A nanobody against the chemotaxis protein CheW

Our starting design is a nanobody of 112 residues, set against CheW from Lutispora saccharofermentans.

Target sequence: MNYTDKNNQFVVFELDNEEYGIDILRVKTIEKMSNITRVPKTALYIKGVINLRGEIVPIIDLREKFNLDKKEESENTRIIIVYVDDINVGLIVDSASKVIEISNDMIELPPESLGNTEQNNIYGIGKVDDKIITLLDVKKLLNV

Starting nanobody: EVQLVESGGGLVQAGGSLRLSCVASGINFDDHLMAWYRQPPGNERDWVATISADTTLYADSVKGRFTVSRDNAKNTLYLQMNSLEPEDTATYYCWDSYRRIWGQGTLVTVSS

The two are predicted to dock like this:
């Protein structure tokens, strides 16, 4: 039919000067920061919700979820809107920079010293040229 | 049936410009992520540019020379290519991430 079944593409973003990747097929759109309405009595990493053109989308602060140091919002800060099974969620990241292709044979399971992938939402470690990119499993990240 | 059709390719001399179009049928564009890719002769398909609602991303090799834009009212994605170099010679494809479909491609040849 077409070329859709060969897509090994990842949107690359940064958290705390480290590069991460999300399967581009899980990315709906990438937004600049907007006004986030806090929702009481949620986990600390649940920043709140935004009204995305009439749709209410919950926003996760990935630095909080990964227990990283807090960082002030900058001109490069982005919200990556991801979806799984008709659920839309926004992820606050330090920046979104590029798209790369990583073939499956260049993706390795993370070492045990980096933690267990099932509990830390890591799908694998991608090696592209001299770069190492931590690939996130969006389904596990969203507990779905 | 949903289809993406690229046009605007052709032969151009180095330093020249072209504007590619990608017209969608069977869908209405929205804020979903779309992209341009290119496949140089005899090489793998490379990412060129991505557009989403208010974010555009560019491969380093085209940054500052290419501009991606979208007109949702016309269901059309554009790639304005300026200061073309022979290395930009490729078949250019548009891609819809949400529907996971590719266009058929349009050939751009840049001569020195």
């Amino acid at each position: 039919m077409n070329y859709t079944d060969k897509n090994n593409q990842f949107v690359v973003f940064e958290l705390d000067n480290e590069e991460y990747g999300i399967d581009i097929l899980r990315v709906k759109t990438i937004e600049k920061m907007s006004n986030i309405t806090r929702v009481p009595k949620t986990a600390l990493y649940i920043k709140g919700v935004i009204n995305l053109r009439g749709e209410i989308v919950p926003i996760i602060d990935l630095r909080e979820k990964f227990n990283l140091d807090k960082k002030e919002e900058s001109e490069n800060t982005r919200i990556i809107i991801v979806y799984v099974d008709d659920i839309n969620v926004g992820l606050i990241v330090d920046s979104a920079s590029k798209v790369i292709e990583i073939s499956n044979d260049m993706i390795e399971l993370p070492p045990e010293s980096l933690g267990n992938t099932e509990q830390n939402n890591i799908y694998g470690i991608g090696k592209v040229d001299d770069k190492i990119i931590t690939l996130l499993d969006v389904k596990k990240l969203l507990n779905v | 049936e949903v289809q993406l059709v690229e046009s605007g390719g052709g032969l151009v001399q180095a330093g020249g410009s072209l504007r590619l179009s990608c017209v969608a049928s069977g869908i209405n564009f929205d804020d979903h992520l779309m992209a341009w890719y290119r496949q140089p002769p005899g090489n793998e398909r490379d990412w060129v540019a991505t557009i989403s609602a208010d974010t555009t991303l560019y491969a380093d090799s085209v940054k500052g020379r290419f501009t991606v834009s979208r007109d949702n009212a016309k269901n059309t994605l554009y790639l304005q290519m300026n200061s073309l170099e022979p290395e930009d010679t490729a078949t250019y494809y548009c891609w819809d991430s949400y529907r996971r479909i590719w266009g058929q491609g349009t050939l751009v040849t840049v001569s020195s």

Every structure and binding effect described here is computed, and none is measured. Residues are numbered sequentially along each chain, without an antibody numbering scheme.

The nanobody lies along the target strand that runs from Lys28 to Glu31. In CDR1, Leu33 forms a backbone-to-backbone hydrogen bond with that strand, and Asp31 makes a salt bridge to the target's Arg53. CDR2 follows the same strand, hydrogen bonding to the target's Thr29, Ile30 and Lys32. CDR3 covers the target's helical Ile24 and Leu25 and reaches its Tyr83. The framework takes part too, meeting the target's Tyr3, Gln9, Lys98 and Val99.

Each substitution is made in the nanobody, and each mutant is built on the running best and compared with it.

1. What does Ile101 to Leu, in CDR3, do to binding? Prediction: It leaves binding about unchanged. Neither side chain keeps a steady contact with the target. Exchanging one hydrophobic isomer for another at such a position presumably gives the interface little to respond to. The starting design remains the running best.

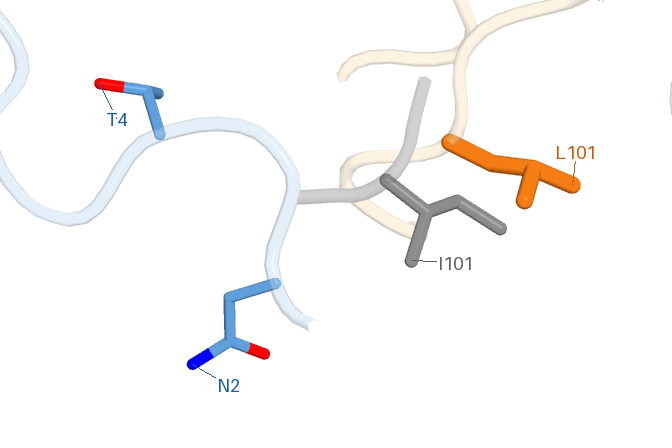
Ile101 to Leu near the target's Asn2 and Thr4, with the old side chain in gray, the new one in orange and target residues in blue. The close-ups each come from a single predicted structure, whose polar contacts are dashed; the discussion ignores those that don't recur across predictions.

2. How does the mutant with Arg100 to Gly, also in CDR3, compare with the running best in affinity? Prediction: It falls far short. Arg100 rests against the target's Thr4 and Leu25, and the glycine mutant cannot be placed on the target with confidence. Arginine has a long hydrocarbon stem that can cover a leucine. Glycine removes that stem and makes the loop more flexible, and either effect could explain the loss. Arg100 stays.

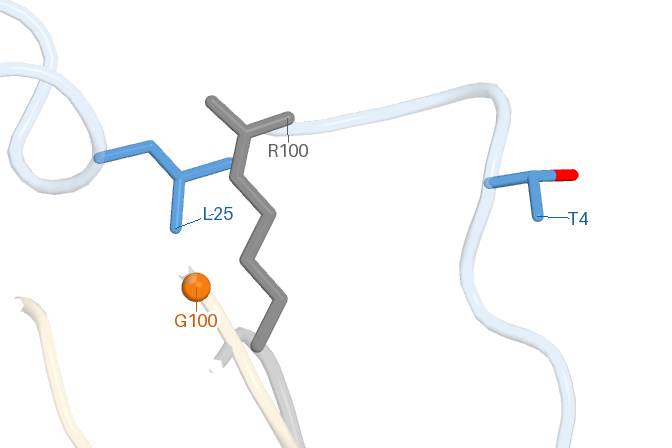
Arg100 to Gly, with the target's Thr4 and Leu25.

3. If Ser97 in CDR3 is changed to Met, does the nanobody lose grip on the target? Prediction: Yes, its grip loosens. The serine only grazes the target's Ile24, Leu25, Val27 and Tyr83. Methionine settles against Ile24, and elsewhere the nanobody's Leu33 and Ser52 gain contact with the target's Thr29 and Ile30, respectively. However, the nanobody's Trp95 loses its contact with the target's Leu25. The longer side chain may be crowding the patch and displacing a useful neighbor, so added contacts need not mean a better design. The substitution is dropped.

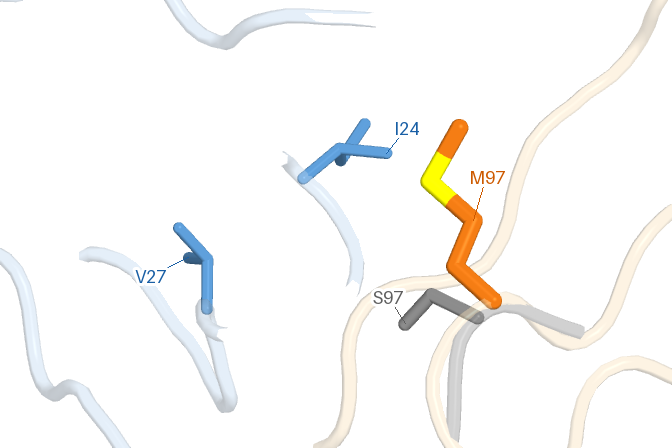
Ser97 to Met, with the target's Ile24 and Val27.

4. What effect does Ser52 to Asp, in CDR2, have on affinity? Prediction: Affinity decreases sharply. Ser52 sits against the target's Thr29 and hydrogen bonds to the backbone of its Ile30, whereas the mutant has no dependable binding position. Aspartate is larger and charged, and it is probably hard to fit so close to the strand, where it would have to give up surrounding water. We keep the serine.

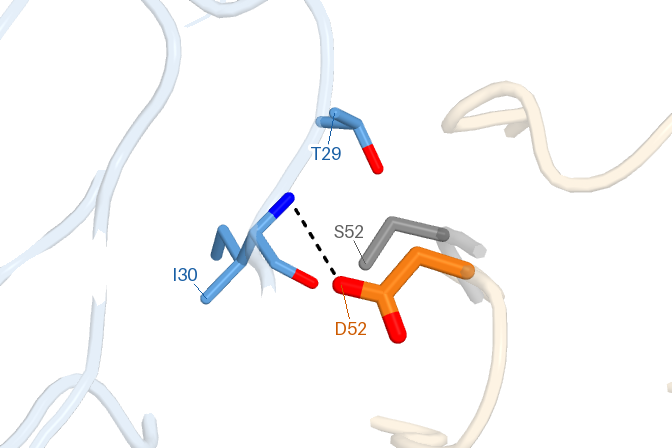
Ser52 to Asp, with the target's Thr29 and Ile30.

5. Does Asp54 to His, in CDR2, tend to improve or spoil binding? Prediction: It spoils it badly. Asp54 touches the target's Glu31 and Lys32 and hydrogen bonds to the backbone of Lys32. Its negative charge lies close to that of Glu31, so removing the charge might seem helpful, yet the histidine mutant yields no reliable complex. The rigid ring may suit this turn poorly, though the contacts do not establish a cause. The starting design stands.

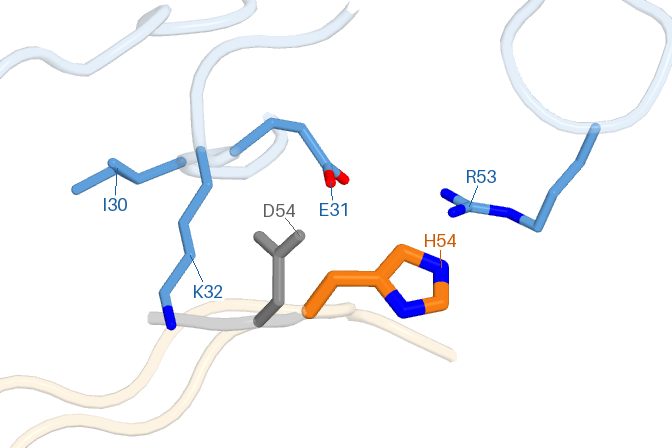
Asp54 to His, with the target's Ile30, Glu31, Lys32 and Arg53.

6. What do Ala53 to Gly and Leu57 to Phe, made together in CDR2, do to binding? Prediction: They impair it severely. In the running best, the backbone of Ala53 hydrogen bonds to the target's Thr29, and Leu57 lies against the target's Ser97 and Lys98. The mutant's placement is uncertain. Glycine could loosen the turn that presents that backbone, or phenylalanine could be too bulky for the leucine's space. We cannot divide the blame, and neither substitution is kept.

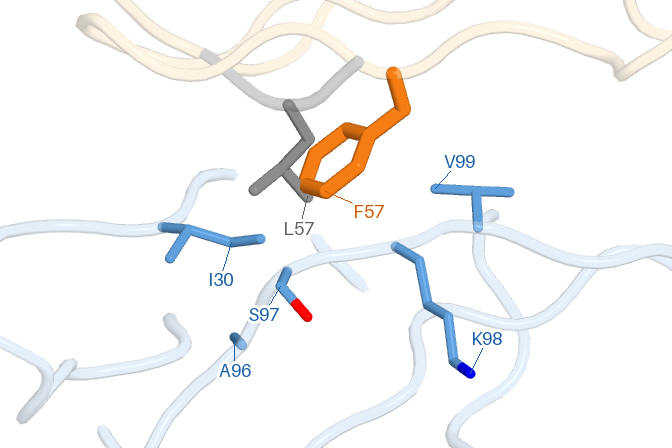
Leu57 to Phe, with the target's Ile30 and its stretch from Ala96 to Val99.

7. How does the mutant with Ser97 to Ala, in CDR3, compare with the running best in affinity? Prediction: It outperforms it. Alanine only brushes the target's Leu25, so no new contact explains the gain. One plausible reading is that the serine hydroxyl is poorly satisfied beside the target's hydrophobic Ile24, Leu25 and Val27. Alanine removes that polar group without adding the bulk of methionine. This mutant becomes the running best, and Ala97 is carried forward.

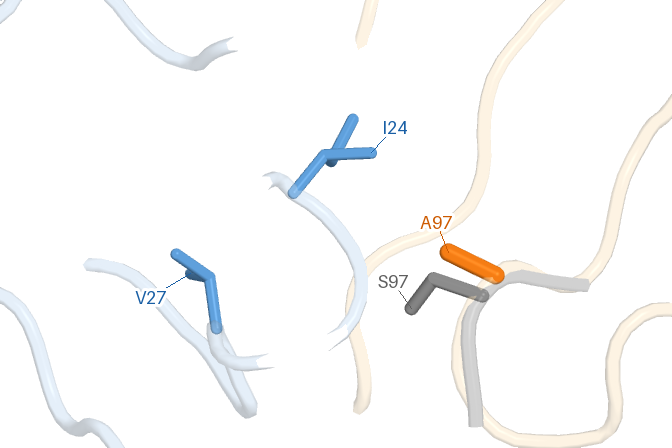
Ser97 to Ala, with the target's Ile24 and Val27.

8. If Asp54 in CDR2 is changed to Glu, does the nanobody lose grip? Prediction: No, its grip stays about the same. Glutamate has no lasting contact with the target, giving up both the hydrogen bond to Lys32 and the close approach to the like-charged Glu31. The backbones of the nanobody's Asp31 and Ala53 also lose their hydrogen bonds to the target's Thr29. Relief of repulsion may offset these losses, or the bonds may contribute little. Either way, the failure of histidine is unlikely to come from lost contacts at position 54 alone. Asp54 is retained.

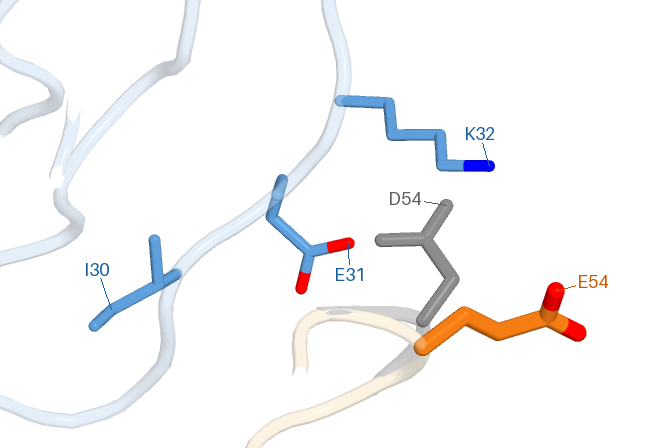
Asp54 to Glu, with the target's Ile30, Glu31 and Lys32.

9. How is affinity affected by Ser52 to Arg in CDR2, combined with Arg100 to Lys in CDR3? Prediction: Affinity drops steeply. In the running best, Ser52 nestles against the target's Thr29 and Ile30 while Arg100 leans on its Leu25, and the mutant finds no convincing way to sit. Arginine is probably too large for position 52, in keeping with the aspartate result. Lysine preserves the charge at position 100 but lacks arginine's flat tip, and its separate effect is unknown. Both are discarded.

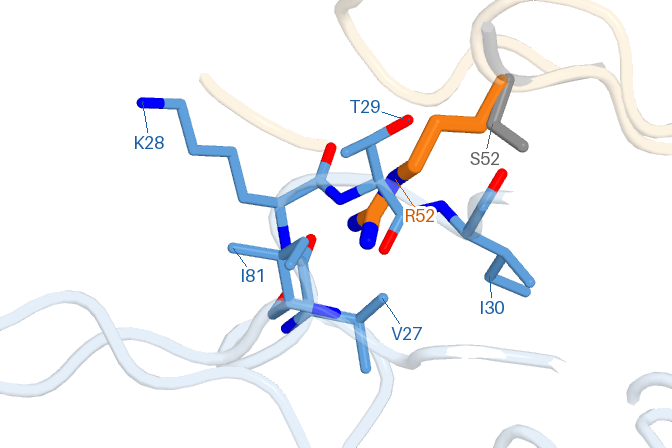
Ser52 to Arg, laid onto the earlier design's pose, with the target's Val27 to Ile30 and Ile81.

10. Does Ser52 to Thr, by itself, tend to improve or spoil binding? Prediction: It spoils it greatly. Threonine keeps the hydroxyl with which serine bonds to the backbone of the target's Ile30, and adds only a methyl group. Even so, no trustworthy complex emerges. This suggests that space beside the target's Thr29 and Ile30 is very tight, and that a hydroxyl cannot make up for a branched shape. The running best is unchanged.

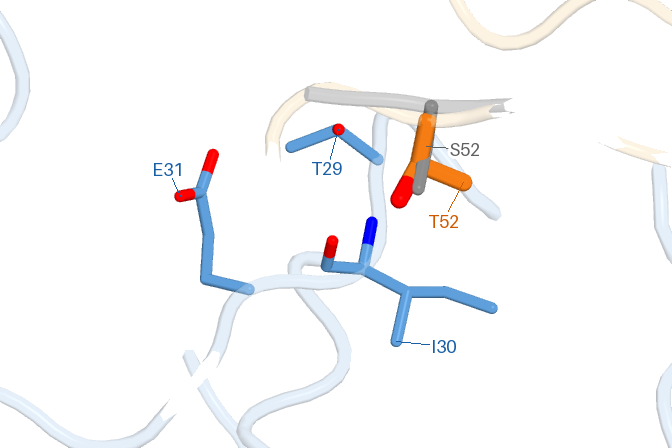
Ser52 to Thr, laid onto the earlier design's pose, with the target's Thr29, Ile30 and Glu31.

11. What do Asp31 to Lys in CDR1 and Tyr58 to Phe in CDR2 together do to binding? Prediction: They impair it heavily. Asp31 forms the salt bridge with the target's Arg53 and a backbone hydrogen bond to its Thr29, while Tyr58 only skims the target's Ser97. The mutant cannot be positioned reliably. Putting a positive charge beside an arginine is the likelier cause, since it would turn attraction into repulsion, but neither substitution is tested alone. Neither goes forward.

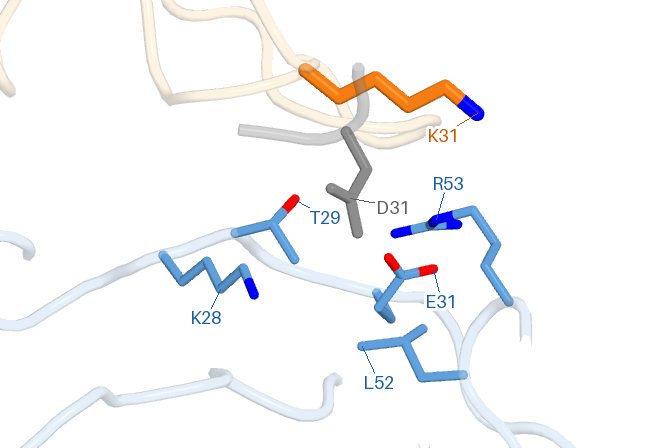
Asp31 to Lys, with the target's Lys28, Thr29, Glu31, Leu52 and Arg53.

12. How does the mutant with His32 to Tyr in CDR1 and Ser52 to Ala in CDR2 compare with the running best in affinity? Prediction: It surpasses it. Tyr32 lies against the target's Lys28, as histidine does, and adds a hydrogen bond to it. Ala52 stays in contact with the target's Thr29 and Ile30 but lacks serine's bond to the backbone, and the nanobody's Asp54 loses its bond to the target's Lys32. The serine hydroxyl thus appears dispensable here, which fits the idea that small size matters most at position 52. The gain belongs to the pair, as neither substitution is isolated. Both join Ala97 in the new running best.

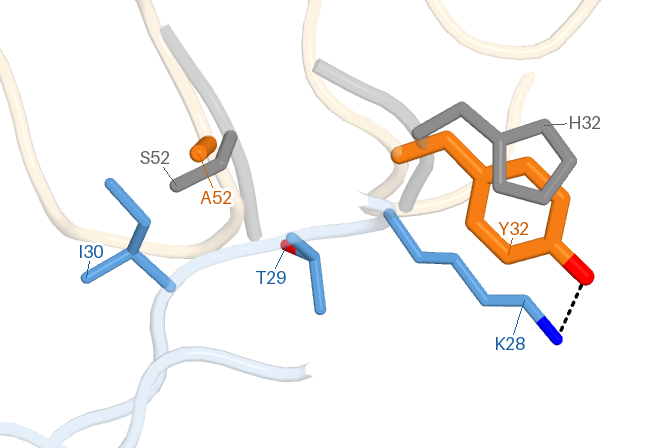
Ser52 to Ala and His32 to Tyr, with the target's Lys28, Thr29 and Ile30.

13. If Tyr32 in CDR1 is changed to Trp, does the nanobody lose grip? Prediction: No, its grip is much the same. Tryptophan gives up the hydrogen bond to the target's Lys28, but still lies along that residue and extends to Thr29. The broader ring may compensate for the missing bond, or the bond may matter little. With no clear gain, Tyr32 stays.

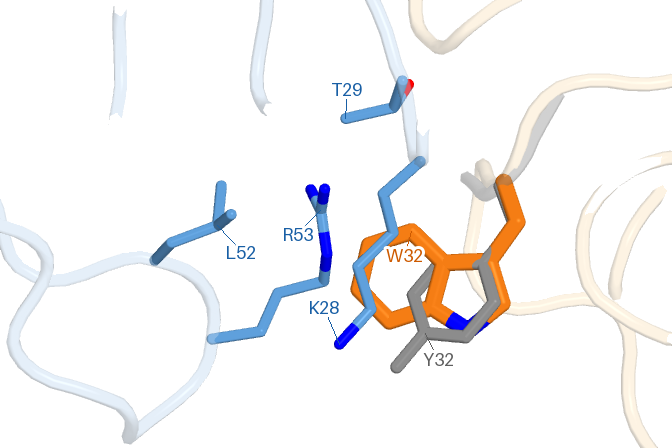
Tyr32 to Trp, with the target's Lys28, Thr29, Leu52 and Arg53.

14. What effect does Tyr98 to Phe, in CDR3, have on affinity? Prediction: There is no discernible effect. Both rings rest against the target's Lys28 and Tyr83. The useful part therefore seems to be the aromatic surface, which suits a lysine's hydrocarbon stem and another ring, while the hydroxyl adds little. Tyr98 is kept.

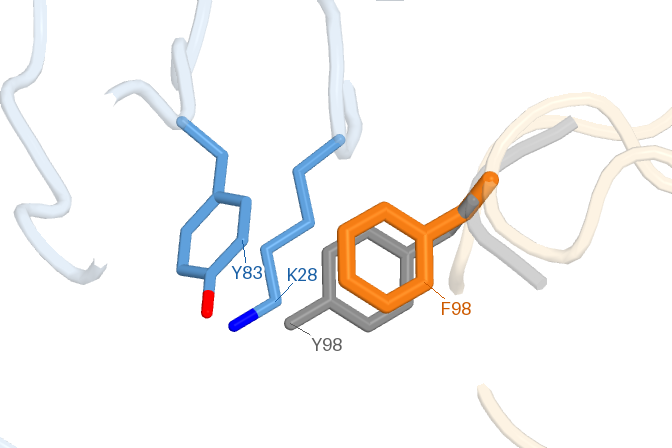
Tyr98 to Phe, with the target's Lys28 and Tyr83.

15. Do Asp54 to Asn in CDR2 and Ala97 to Gly in CDR3 together tend to improve or spoil binding? Prediction: They seem to do neither. In the running best, Asp54 only grazes the target's Ile30 and Lys32, and asparagine makes fuller contact with Lys32. Glycine, like alanine, just brushes the target's Leu25. Both substitutions may be mild, although opposing effects could cancel. The running best stands.

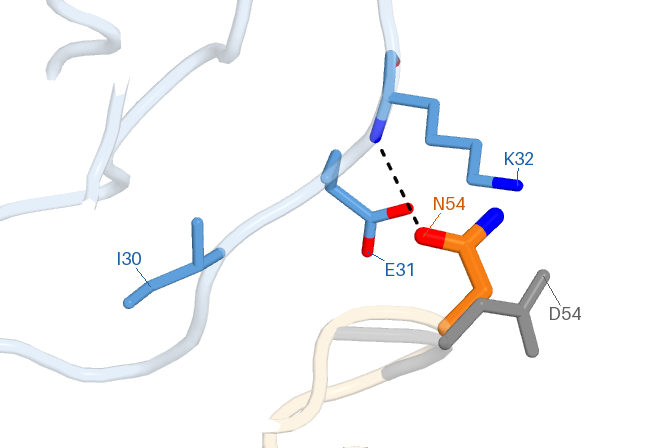
Asp54 to Asn, with the target's Ile30, Glu31 and Lys32.

16. What does Thr55 to Leu, in CDR2, do to binding? Prediction: It impairs binding drastically. In the running best, Thr55 sits against the target's Ile30 and hydrogen bonds both to its backbone and to the target's Arg78. The leucine mutant has no well-defined place on the target. Leucine is bulkier and has no hydroxyl, so it probably crowds the site and leaves polar groups without a partner. Thr55 stays.

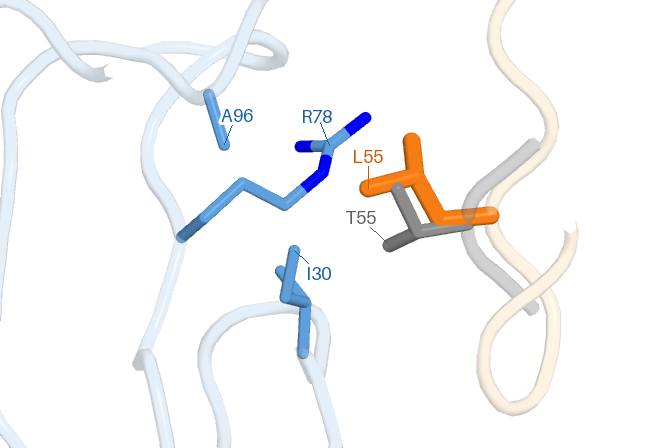
Thr55 to Leu, with the target's Ile30, Arg78 and Ala96.

The best design overall is mutant 12, which carries His32 to Tyr, Ser52 to Ala and Ser97 to Ala. It is predicted to bind far better than the starting design, and its interface is modelled with confidence.

Final nanobody: EVQLVESGGGLVQAGGSLRLSCVASGINFDDYLMAWYRQPPGNERDWVATIAADTTLYADSVKGRFTVSRDNAKNTLYLQMNSLEPEDTATYYCWDAYRRIWGQGTLVTVSS

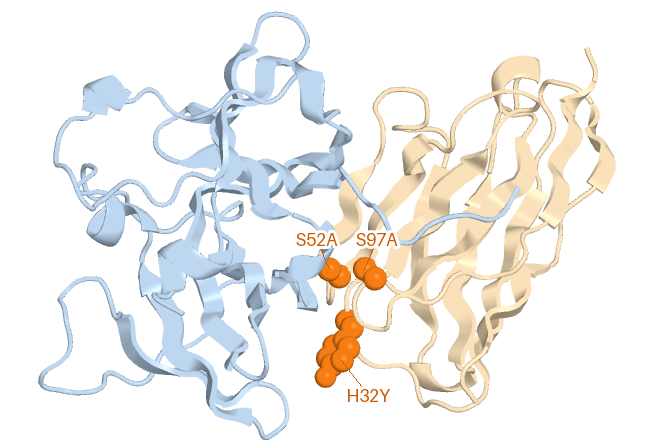
The whole final complex, with the target in pale blue, the nanobody in pale orange and the side chains that differ from the start as orange spheres.

What does this target want from a binder? The predictions favor a close fit along its strand from Lys28 to Ile30. On the nanobody, that means a very small residue at position 52, alanine in the best design, and threonine at 55 to hydrogen bond with the target's Ile30 and Arg78. They favor tyrosine or tryptophan at 32 and tyrosine or phenylalanine at 98, both against the target's Lys28. Aspartate at 31 suits the target's Arg53, although the evidence comes from a paired substitution.

Beside the target's Ile24 and Leu25, the predictions favor a small residue without a hydroxyl at position 97 and the long arginine at 100. The nanobody's Leu33 and Trp95, and its framework residues Tyr37, Arg45, Trp47 and Trp102, also line the modelled interface, but their substitution is untested. Position 101 accepts leucine, and position 54 accepts glutamate and, in one pairing, asparagine.

The predictions disfavor larger or branched side chains at 52, histidine at 54, leucine at 55, methionine at 97 and glycine at 100. They also warrant caution with a positive charge at 31, and with glycine at 53 combined with phenylalanine at 57.